Scientist: The target is a KTSC domain-containing protein from Methanomicrobiales: MHVKEIINGHIYDTRTSILIGEREERGSFMYKTGNGEFFIYHASPLANRHPSWINPISKSVAIRRHFRYSHNQMAFEQAFCE

The starting antibody Fv, numbered sequentially along each chain, is: VH: QVQLVQSGAEVAKPGTSVKLSCKASGYTSTYNYMQWVKQRPGQGLEWIGTIFPLFGLTGYAQKFQGKATLTADKSSKTVYMHLSSLASEDSAVYYCARTDTSDLSGPLYWGQGTSVTVSS VL: DIVMTQSHLSMSTSLGDPVSITCKASQDISKFLAWYQQKPGQSPRRLIYSASNRDIGVPDRFTGSGAGTDFTFTISSVQAEDLAVYYCQQKGNGPSTFGGGTKLEIK

Computed backbone of the complex, before any changes:
Amino acid sequence: MHVKEIINGHIYDTRTSILIGEREERGSFMYKTGNGEFFIYHASPLANRHPSWINPISKSVAIRRHFRYSHNQMAFEQAFCE
Amino acid sequence: QVQLVQSGAEVAKPGTSVKLSCKASGYTSTYNYMQWVKQRPGQGLEWIGTIFPLFGLTGYAQKFQGKATLTADKSSKTVYMHLSSLASEDSAVYYCARTDTSDLSGPLYWGQGTSVTVSS
Amino acid sequence: DIVMTQSHLSMSTSLGDPVSITCKASQDISKFLAWYQQKPGQSPRRLIYSASNRDIGVPDRFTGSGAGTDFTFTISSVQAEDLAVYYCQQKGNGPSTFGGGTKLEIK
Repeated sequence: MHVKEIINGHIYDTRTSILIGEREERGSFMYKTGNGEFFIYHASPLANRHPSWINPISKSVAIRRHFRYSHNQMAFEQAFCE
Repeated sequence: QVQLVQSGAEVAKPGTSVKLSCKASGYTSTYNYMQWVKQRPGQGLEWIGTIFPLFGLTGYAQKFQGKATLTADKSSKTVYMHLSSLASEDSAVYYCARTDTSDLSGPLYWGQGTSVTVSS
Repeated sequence: DIVMTQSHLSMSTSLGDPVSITCKASQDISKFLAWYQQKPGQSPRRLIYSASNRDIGVPDRFTGSGAGTDFTFTISSVQAEDLAVYYCQQKGNGPSTFGGGTKLEIK
């Protein structure tokens, strides 16, 4: 999954960001950028409406989502402390 | 080194509720997950739910939605599990367990277990 | 939800023989799997974390391997004290799933 978007002057690129958790059954993948920003990559199940898209989120939203994920690539301290 | 001490055995009537406790003692870090696990006699381990006390976050297995409620008292380093509408299938040993937030490995520290018996 | 399947409910083996217990995940969980030992009347004890790392104080005869969906727990030379039920566990940050357990009996 290779998606890059610029939103309000910020670059969100799945190739240069670290995958920290996912809900694969919902097509949701959470990334952390090199600048410490967080975003959700949404794989669209509705190909006739939208392509896949990116949704920037706050750190607090990222923490809540990370807690609920069952398939993780990073532990809490790796993702949110430092 | 962490010790988890659980509350004593419970005997309860069907349709009532019980509240179990799990207190951490010894060295404890600020960041931890506390989970609860059910084991019926002769059966395997079942995850009930997890609480992240620092952020007040809880999550439950679908089977235990509405059955179990996890809370925490941070000042006393104690986590509670409330079981409602008790039935015979709720008779089990219940473990609390502590997971380090620095890795993604299941819990290292386990309580001694609390037996709950729902009598007819 | 992720389902963890242990193919054997029980196994019987002789002292000194090797034994391997398998665990299969319903989806890719990378290496985020732990193995637990539960002896009769005791709380579970973690032996292996992150698929292959032994906890401190766990004898060298216990090893774990695998990644993705297929995982193996091996005891290279079974000892009498290894009589127990062995569980795999996939763990997210909150959500968790245990395998059904494999009971090891020693002849």

Every effect on binding we discuss, like every structure, comes from prediction rather than laboratory testing.

How does the first trial affect binding: heavy p.Asn32Tyr with light p.Ser30Arg, p.Phe32Asn and p.Asn93Leu?

Colleague: Positive, as predicted, so this becomes the incumbent. Light Arg30 gains a salt bridge to target Glu22 and packs against His71, which light Asn32 hydrogen-bonds. These gains may outweigh the hydrogen bonds light Leu93 gives up while still touching target His66. Heavy 32 makes no steady contact either way.

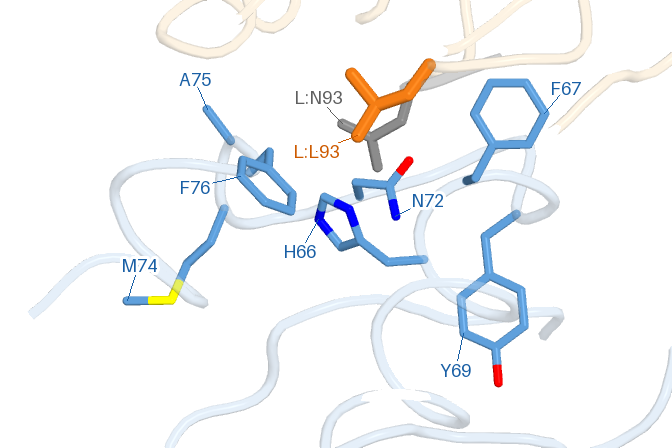
Light p.Asn93Leu near target His66, Phe67 and Asn72, with the old side chain gray, the new orange and target residues blue. Here and below, any dashes link polar atoms that lie close in one sampled model; the description keeps to bonds found in a majority of the models.

Scientist: Is the incumbent improved by heavy p.Tyr33Arg, p.Phe55Ile and p.Thr101Asn with light p.Gln90Asn?

Colleague: It appears not; predicted binding worsens sharply, and no reliable pose emerges. Heavy Tyr33 and Phe55 covered target Phe67, Ile63 and Phe76, while heavy Thr101 hydrogen-bonded Glu77. Disturbing that hydrophobic cover is a plausible cause.

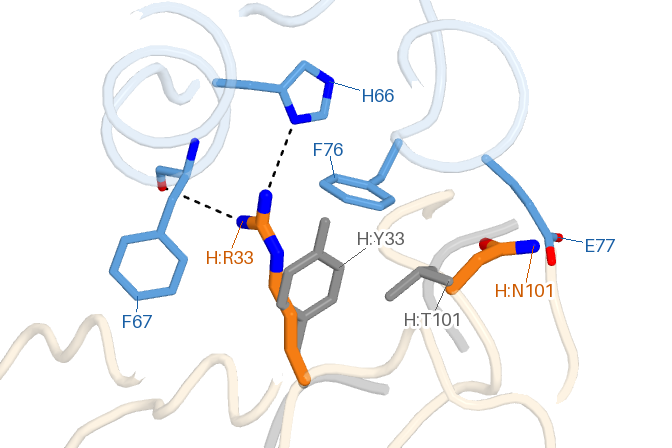
Heavy p.Thr101Asn and p.Tyr33Arg near target Phe67, Phe76 and Glu77.

Scientist: Good or bad for binding: heavy p.Tyr33Asn and p.Phe52Asn with light p.Gly92Glu?

Colleague: Very bad in the prediction, with no dependable pose. Both heavy-chain rings rested on target Phe67, and small, polar asparagines probably cannot replace them. Light Gly92 only grazed the target.

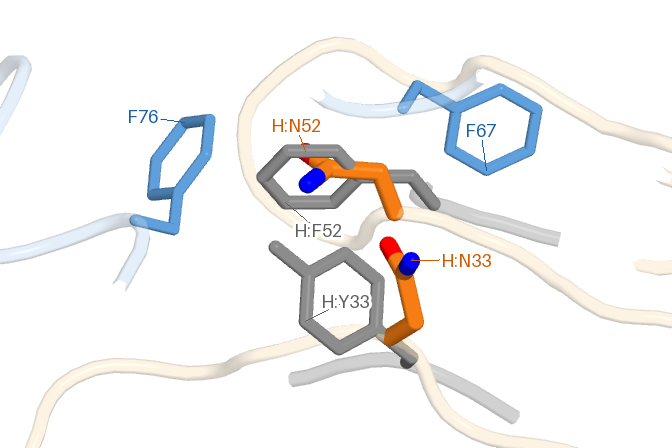
Heavy p.Phe52Asn and p.Tyr33Asn near target Phe67 and Phe76.

Scientist: What is the effect of light p.Gly94Ser and p.Pro95Leu?

Colleague: Positive in the model, and both carry forward. Light Ser94 keeps glycine's backbone hydrogen bond to target Phe67, adds another, and packs against Phe67 and Arg68. That may compensate for light Leu95 losing proline's contact with Arg68.

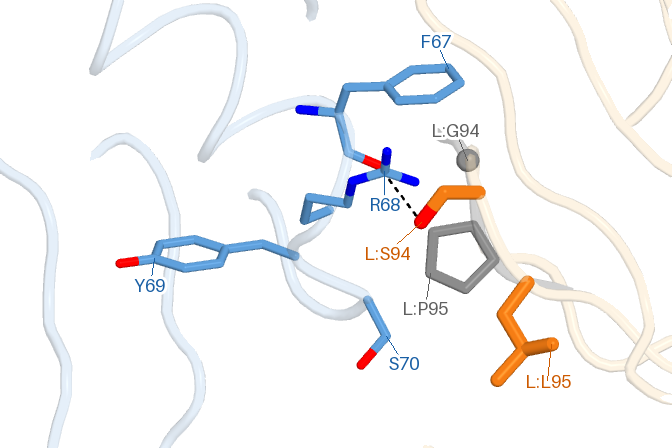
Light p.Gly94Ser and p.Pro95Leu near target Phe67 and Arg68.

Scientist: Do heavy p.Thr101Ser and light p.Asn32Phe, p.Leu93Tyr and p.Ser94Gly improve it?

Colleague: Apparently not; predicted binding falls steeply. Light 32 loses hydrogen bonds to target Ser70 and His71, light 94 nearly releases Phe67, and heavy 101 holds Glu77 less fully. Light Tyr93's new hydrogen bonds seem insufficient compensation.

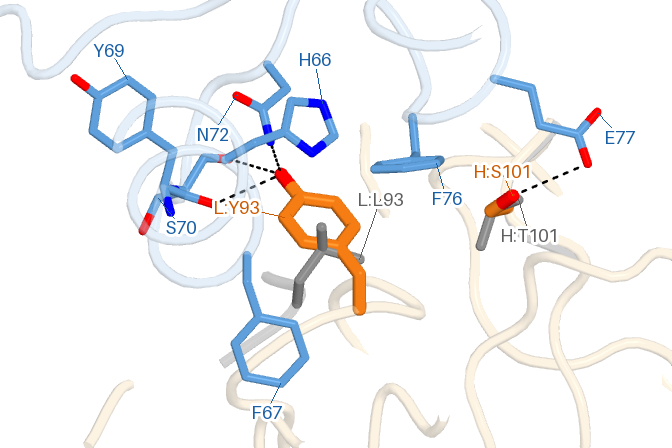
Light p.Leu93Tyr and heavy p.Thr101Ser near target Phe67, Asn72 and Glu77.

Scientist: Good or bad: heavy p.Tyr31His and p.Phe52Tyr with light p.Ile29Phe?

Colleague: Very bad, the model says. Heavy Tyr31 lay against target Phe76, Glu77 and Cys81; the smaller histidine merely brushes Glu77, a likely cost. Heavy Tyr52 keeps phenylalanine's partners, and light Phe29 reaches target Ser70.

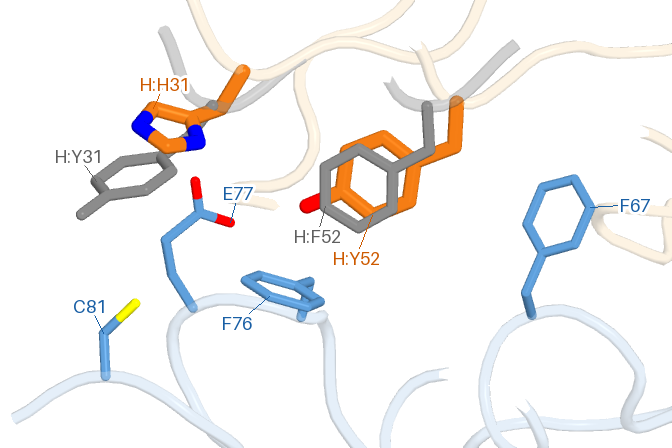
Heavy p.Phe52Tyr and p.Tyr31His near target Phe67, Phe76 and Cys81.

Scientist: What do heavy p.Ser102Thr and p.Leu104Val with light p.Asn32Pro and p.Ser94Arg do to binding?

Colleague: The predicted effect is strongly negative. Heavy Leu104 spanned target Asn72 through Ala75, but the shorter valine reaches only Ala75. The other three positions lose their hydrogen bonds, so the damage may be shared.

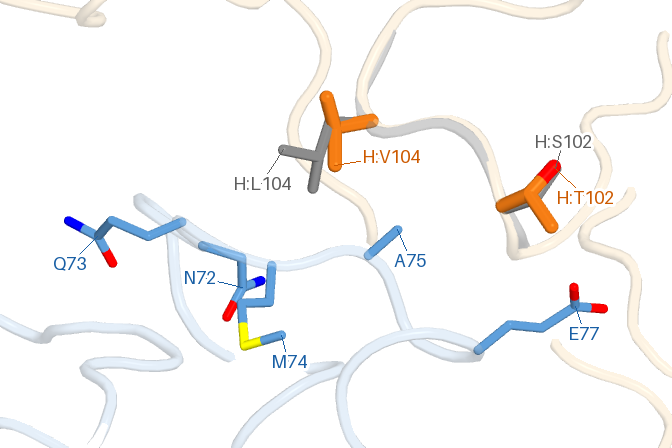
Heavy p.Leu104Val and p.Ser102Thr near target Asn72, Ala75 and Glu77.

Scientist: Is the binder improved by heavy p.Phe52Gly with light p.Leu93Ile?

Colleague: It appears not; computed binding is far worse. Light Ile93 still meets target Phe67, so suspicion falls on heavy Gly52, which removes a ring touching both Phe67 and Phe76.

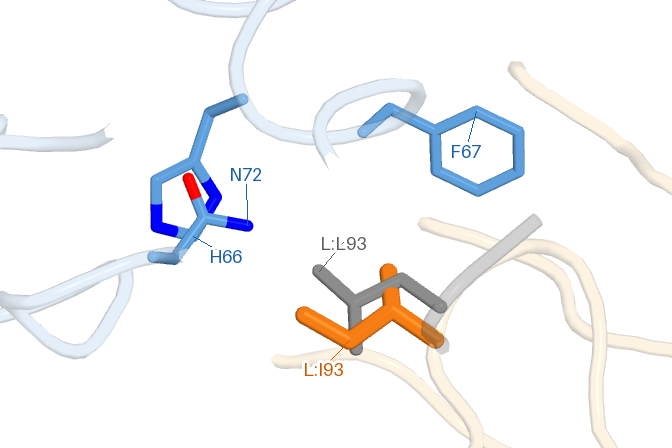
Light p.Leu93Ile near target His66, Phe67 and Asn72.

Scientist: Good or bad: heavy p.Tyr31Gln, p.Phe52Tyr and p.Gly59Asp?

Colleague: Bad, by prediction. Heavy Gln31 loses tyrosine's contacts, and heavy Thr101 loosens on target Phe76 and Glu77. Heavy Asp59 gains contact with target Arg68, apparently too little. Both losing variants with heavy Tyr52 also replace Tyr31, so their effects remain entangled.

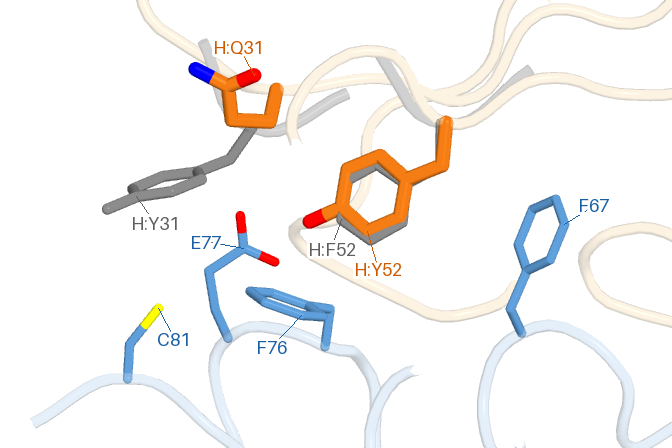
Heavy p.Phe52Tyr and p.Tyr31Gln near target Phe67, Phe76 and Glu77.

Scientist: What is the effect of light p.Ile29Ser and p.Ser94Trp?

Colleague: Negative, as modelled. Light Trp94 still packs against target Phe67 and Arg68 but loses serine's extra hydrogen bond, which may matter more than bulk. Light 29 only skims target His71 either way.

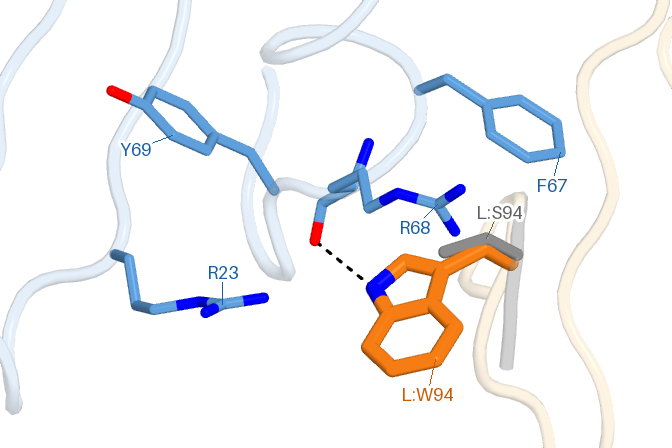
Light p.Ser94Trp near target Phe67 and Arg68.

Scientist: Do heavy p.Leu54Glu, p.Thr99Gln and p.Asp103Val improve it?

Colleague: It appears so in the prediction, making this the incumbent. The contacts don't explain why: heavy 54 and 99 make no steady ones, and Val103 only brushes target Ala75 and Gln78.

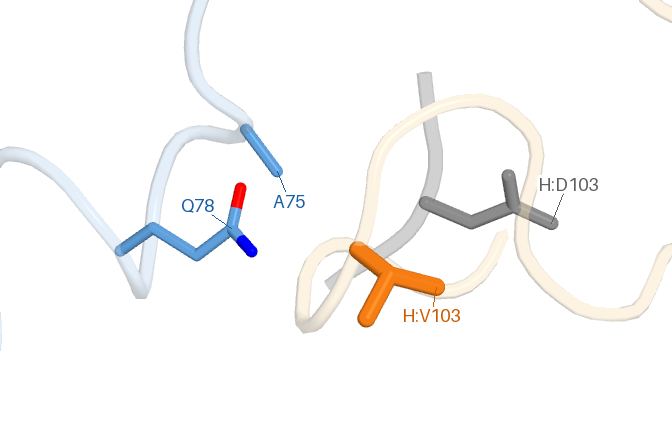
Heavy p.Asp103Val near target Ala75 and Gln78.

Scientist: Good or bad: heavy p.Phe55Tyr, p.Leu57Phe, p.Ser102Lys and p.Leu104Gln?

Colleague: Neither; predicted binding is about level, so the incumbent stays. Heavy Tyr55 and Phe57 preserve the hydrophobic cover. Heavy Lys102 trades a backbone hydrogen bond for a salt bridge to target Glu77, while heavy Gln104 trades Gln73 packing for a hydrogen bond to Asn72's backbone.

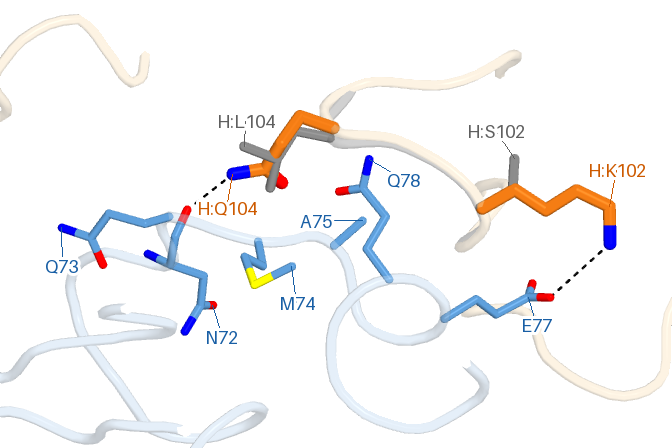
Heavy p.Leu104Gln and p.Ser102Lys near target Asn72, Ala75 and Glu77.

Scientist: How is binding affected by heavy p.Tyr33Arg, p.Phe55Val, p.Leu57Met and p.Thr101Arg?

Colleague: Very negatively, in the model, with no trustworthy pose. Arginines replace side chains that lay against target Phe67 and Phe76, and valine shrinks the cover over Ile63. Charge probably suits this oily surface poorly.

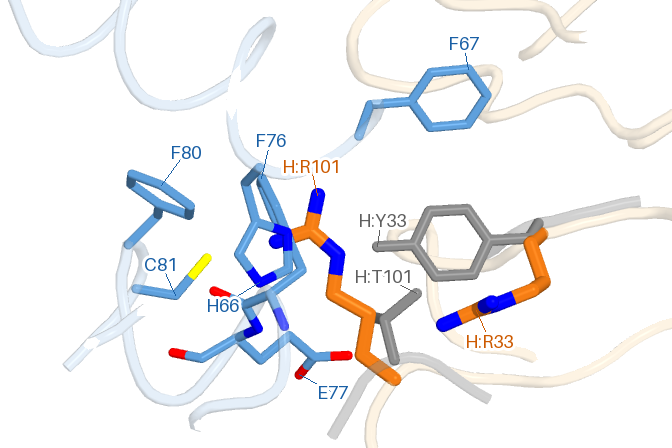
Heavy p.Thr101Arg and p.Tyr33Arg, overlaid on the earlier pose, near target Phe67, Phe76 and Glu77.

Scientist: Is it improved by heavy p.Phe52Leu, p.Thr101Tyr and p.Leu104Ser?

Colleague: It appears not; predicted binding drops heavily and the pose shifts. Heavy Leu52 still touches both target phenylalanines, but heavy Tyr101 loses threonine's hydrogen bonds to Glu77, and heavy Ser104 leaves Gln73 through Ala75 for Glu82. Those anchors may have held the orientation.

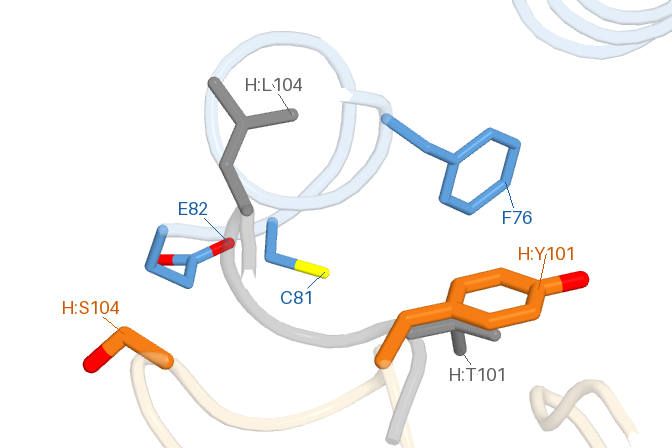
Heavy p.Thr101Tyr and p.Leu104Ser near target Phe76, Cys81 and Glu82, with the old binder overlaid on the new pose.

Scientist: Good or bad: heavy p.Phe55Thr, p.Leu57Ile and p.Leu104Asp?

Colleague: Very bad, as computed, and the pose moves. Heavy Ile57 keeps its partners, but Thr55 loses target Phe76, and heavy Asp104 exchanges its packing for a hydrogen bond to target Asn72. Heavy Thr101's bonds to Glu77 also disappear. Lost nonpolar surface may be responsible.

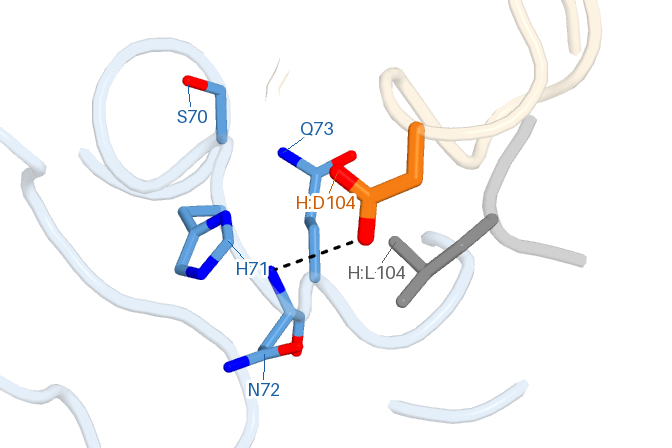
Heavy p.Leu104Asp near target Asn72 and Gln73, with the old binder overlaid on the new pose.

Scientist: What is the effect of heavy p.Leu57Arg and p.Val103Phe with light p.Asn32Ser and p.Leu93Ile?

Colleague: Strongly negative by prediction, with no credible pose. Heavy Leu57 sat against target Arg64 and Phe67, so arginine there might be repelled. Light Asn32's hydrogen bond to target His71 is also at risk.

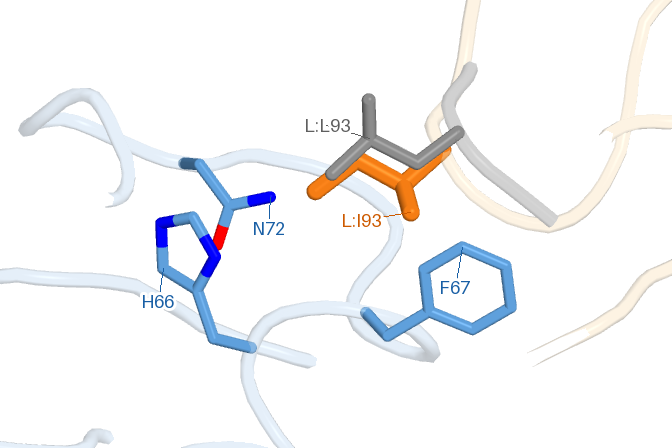
Light p.Leu93Ile, overlaid on the earlier pose, near target His66, Phe67 and Asn72.

Scientist: Do heavy p.Phe52Ile and p.Leu57Ile improve it?

Colleague: Seemingly not; predicted binding is far worse and the pose is unresolved. Both originals packed against target Phe67, and both replacements are hydrophobic, suggesting that shape matters too.

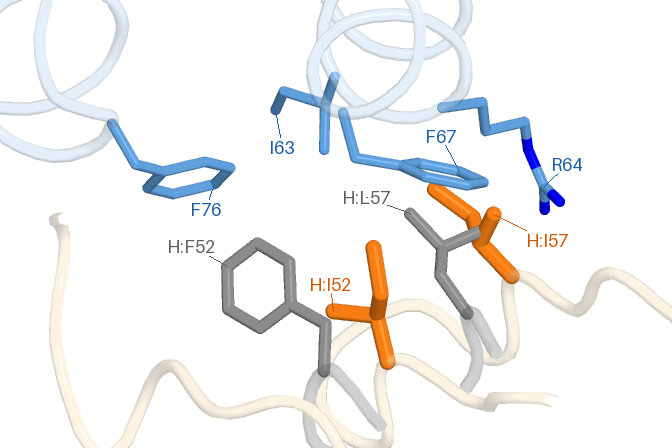
Heavy p.Leu57Ile and p.Phe52Ile near target Arg64, Phe67 and Phe76.

Scientist: Good or bad: heavy p.Leu104Tyr with light p.Leu93Asp?

Colleague: Bad, in the model. Heavy Tyr104 only grazes the target where leucine nestled. Light Asp93 swaps packing against target Phe67 for hydrogen bonds to His66 and Asn72, and light Asn32 releases His71. The new bonds apparently fall short.

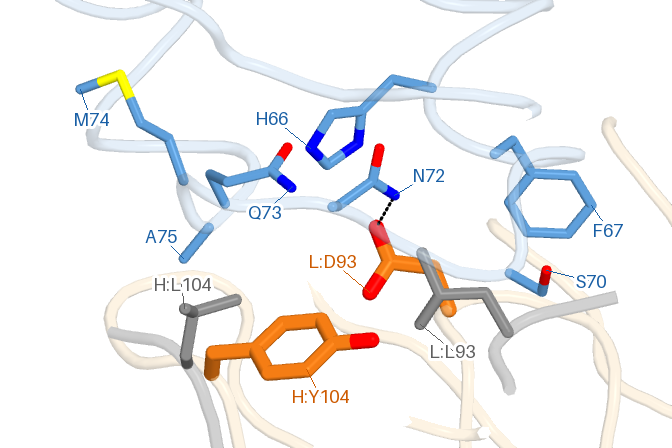
Heavy p.Leu104Tyr and light p.Leu93Asp near target His66, Phe67, Asn72 and Ala75.

Scientist: Which design is best overall?

Colleague: The one combining the first, fourth and eleventh trials, predicted to bind far better than the start: VH: QVQLVQSGAEVAKPGTSVKLSCKASGYTSTYYYMQWVKQRPGQGLEWIGTIFPEFGLTGYAQKFQGKATLTADKSSKTVYMHLSSLASEDSAVYYCARQDTSVLSGPLYWGQGTSVTVSS VL: DIVMTQSHLSMSTSLGDPVSITCKASQDIRKNLAWYQQKPGQSPRRLIYSASNRDIGVPDRFTGSGAGTDFTFTISSVQAEDLAVYYCQQKGLSLSTFGGGTKLEIK

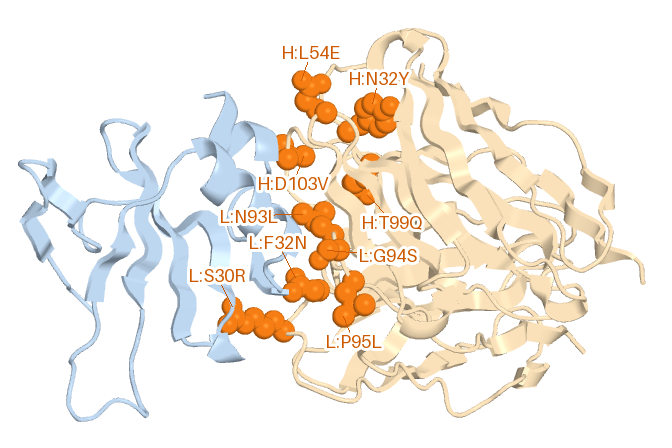
The final complex, with target pale blue, binder pale orange and side chains differing from the start as orange spheres.

Scientist: What does this target want from a binder?

Colleague: Mutations came in groups, so individual preferences are inferences. The predictions favor covering target Ile63, Phe67 and Phe76 with aromatics at heavy 31, 33, 52 and 55, supported by leucines at heavy 57 and light 93. They favor heavy Thr101 hydrogen-bonding target Glu77, and heavy Leu104 lying along Gln73 through Ala75.

On the polar side, they favor light Arg30 pairing with target Glu22 and Glu24, light Asn32 bonding His71, and small light Ser94 bonding Phe67's backbone. They disfavor shrinking the aromatic rings, placing charge against the hydrophobic patch, or sacrificing these hydrogen bonds for bulk.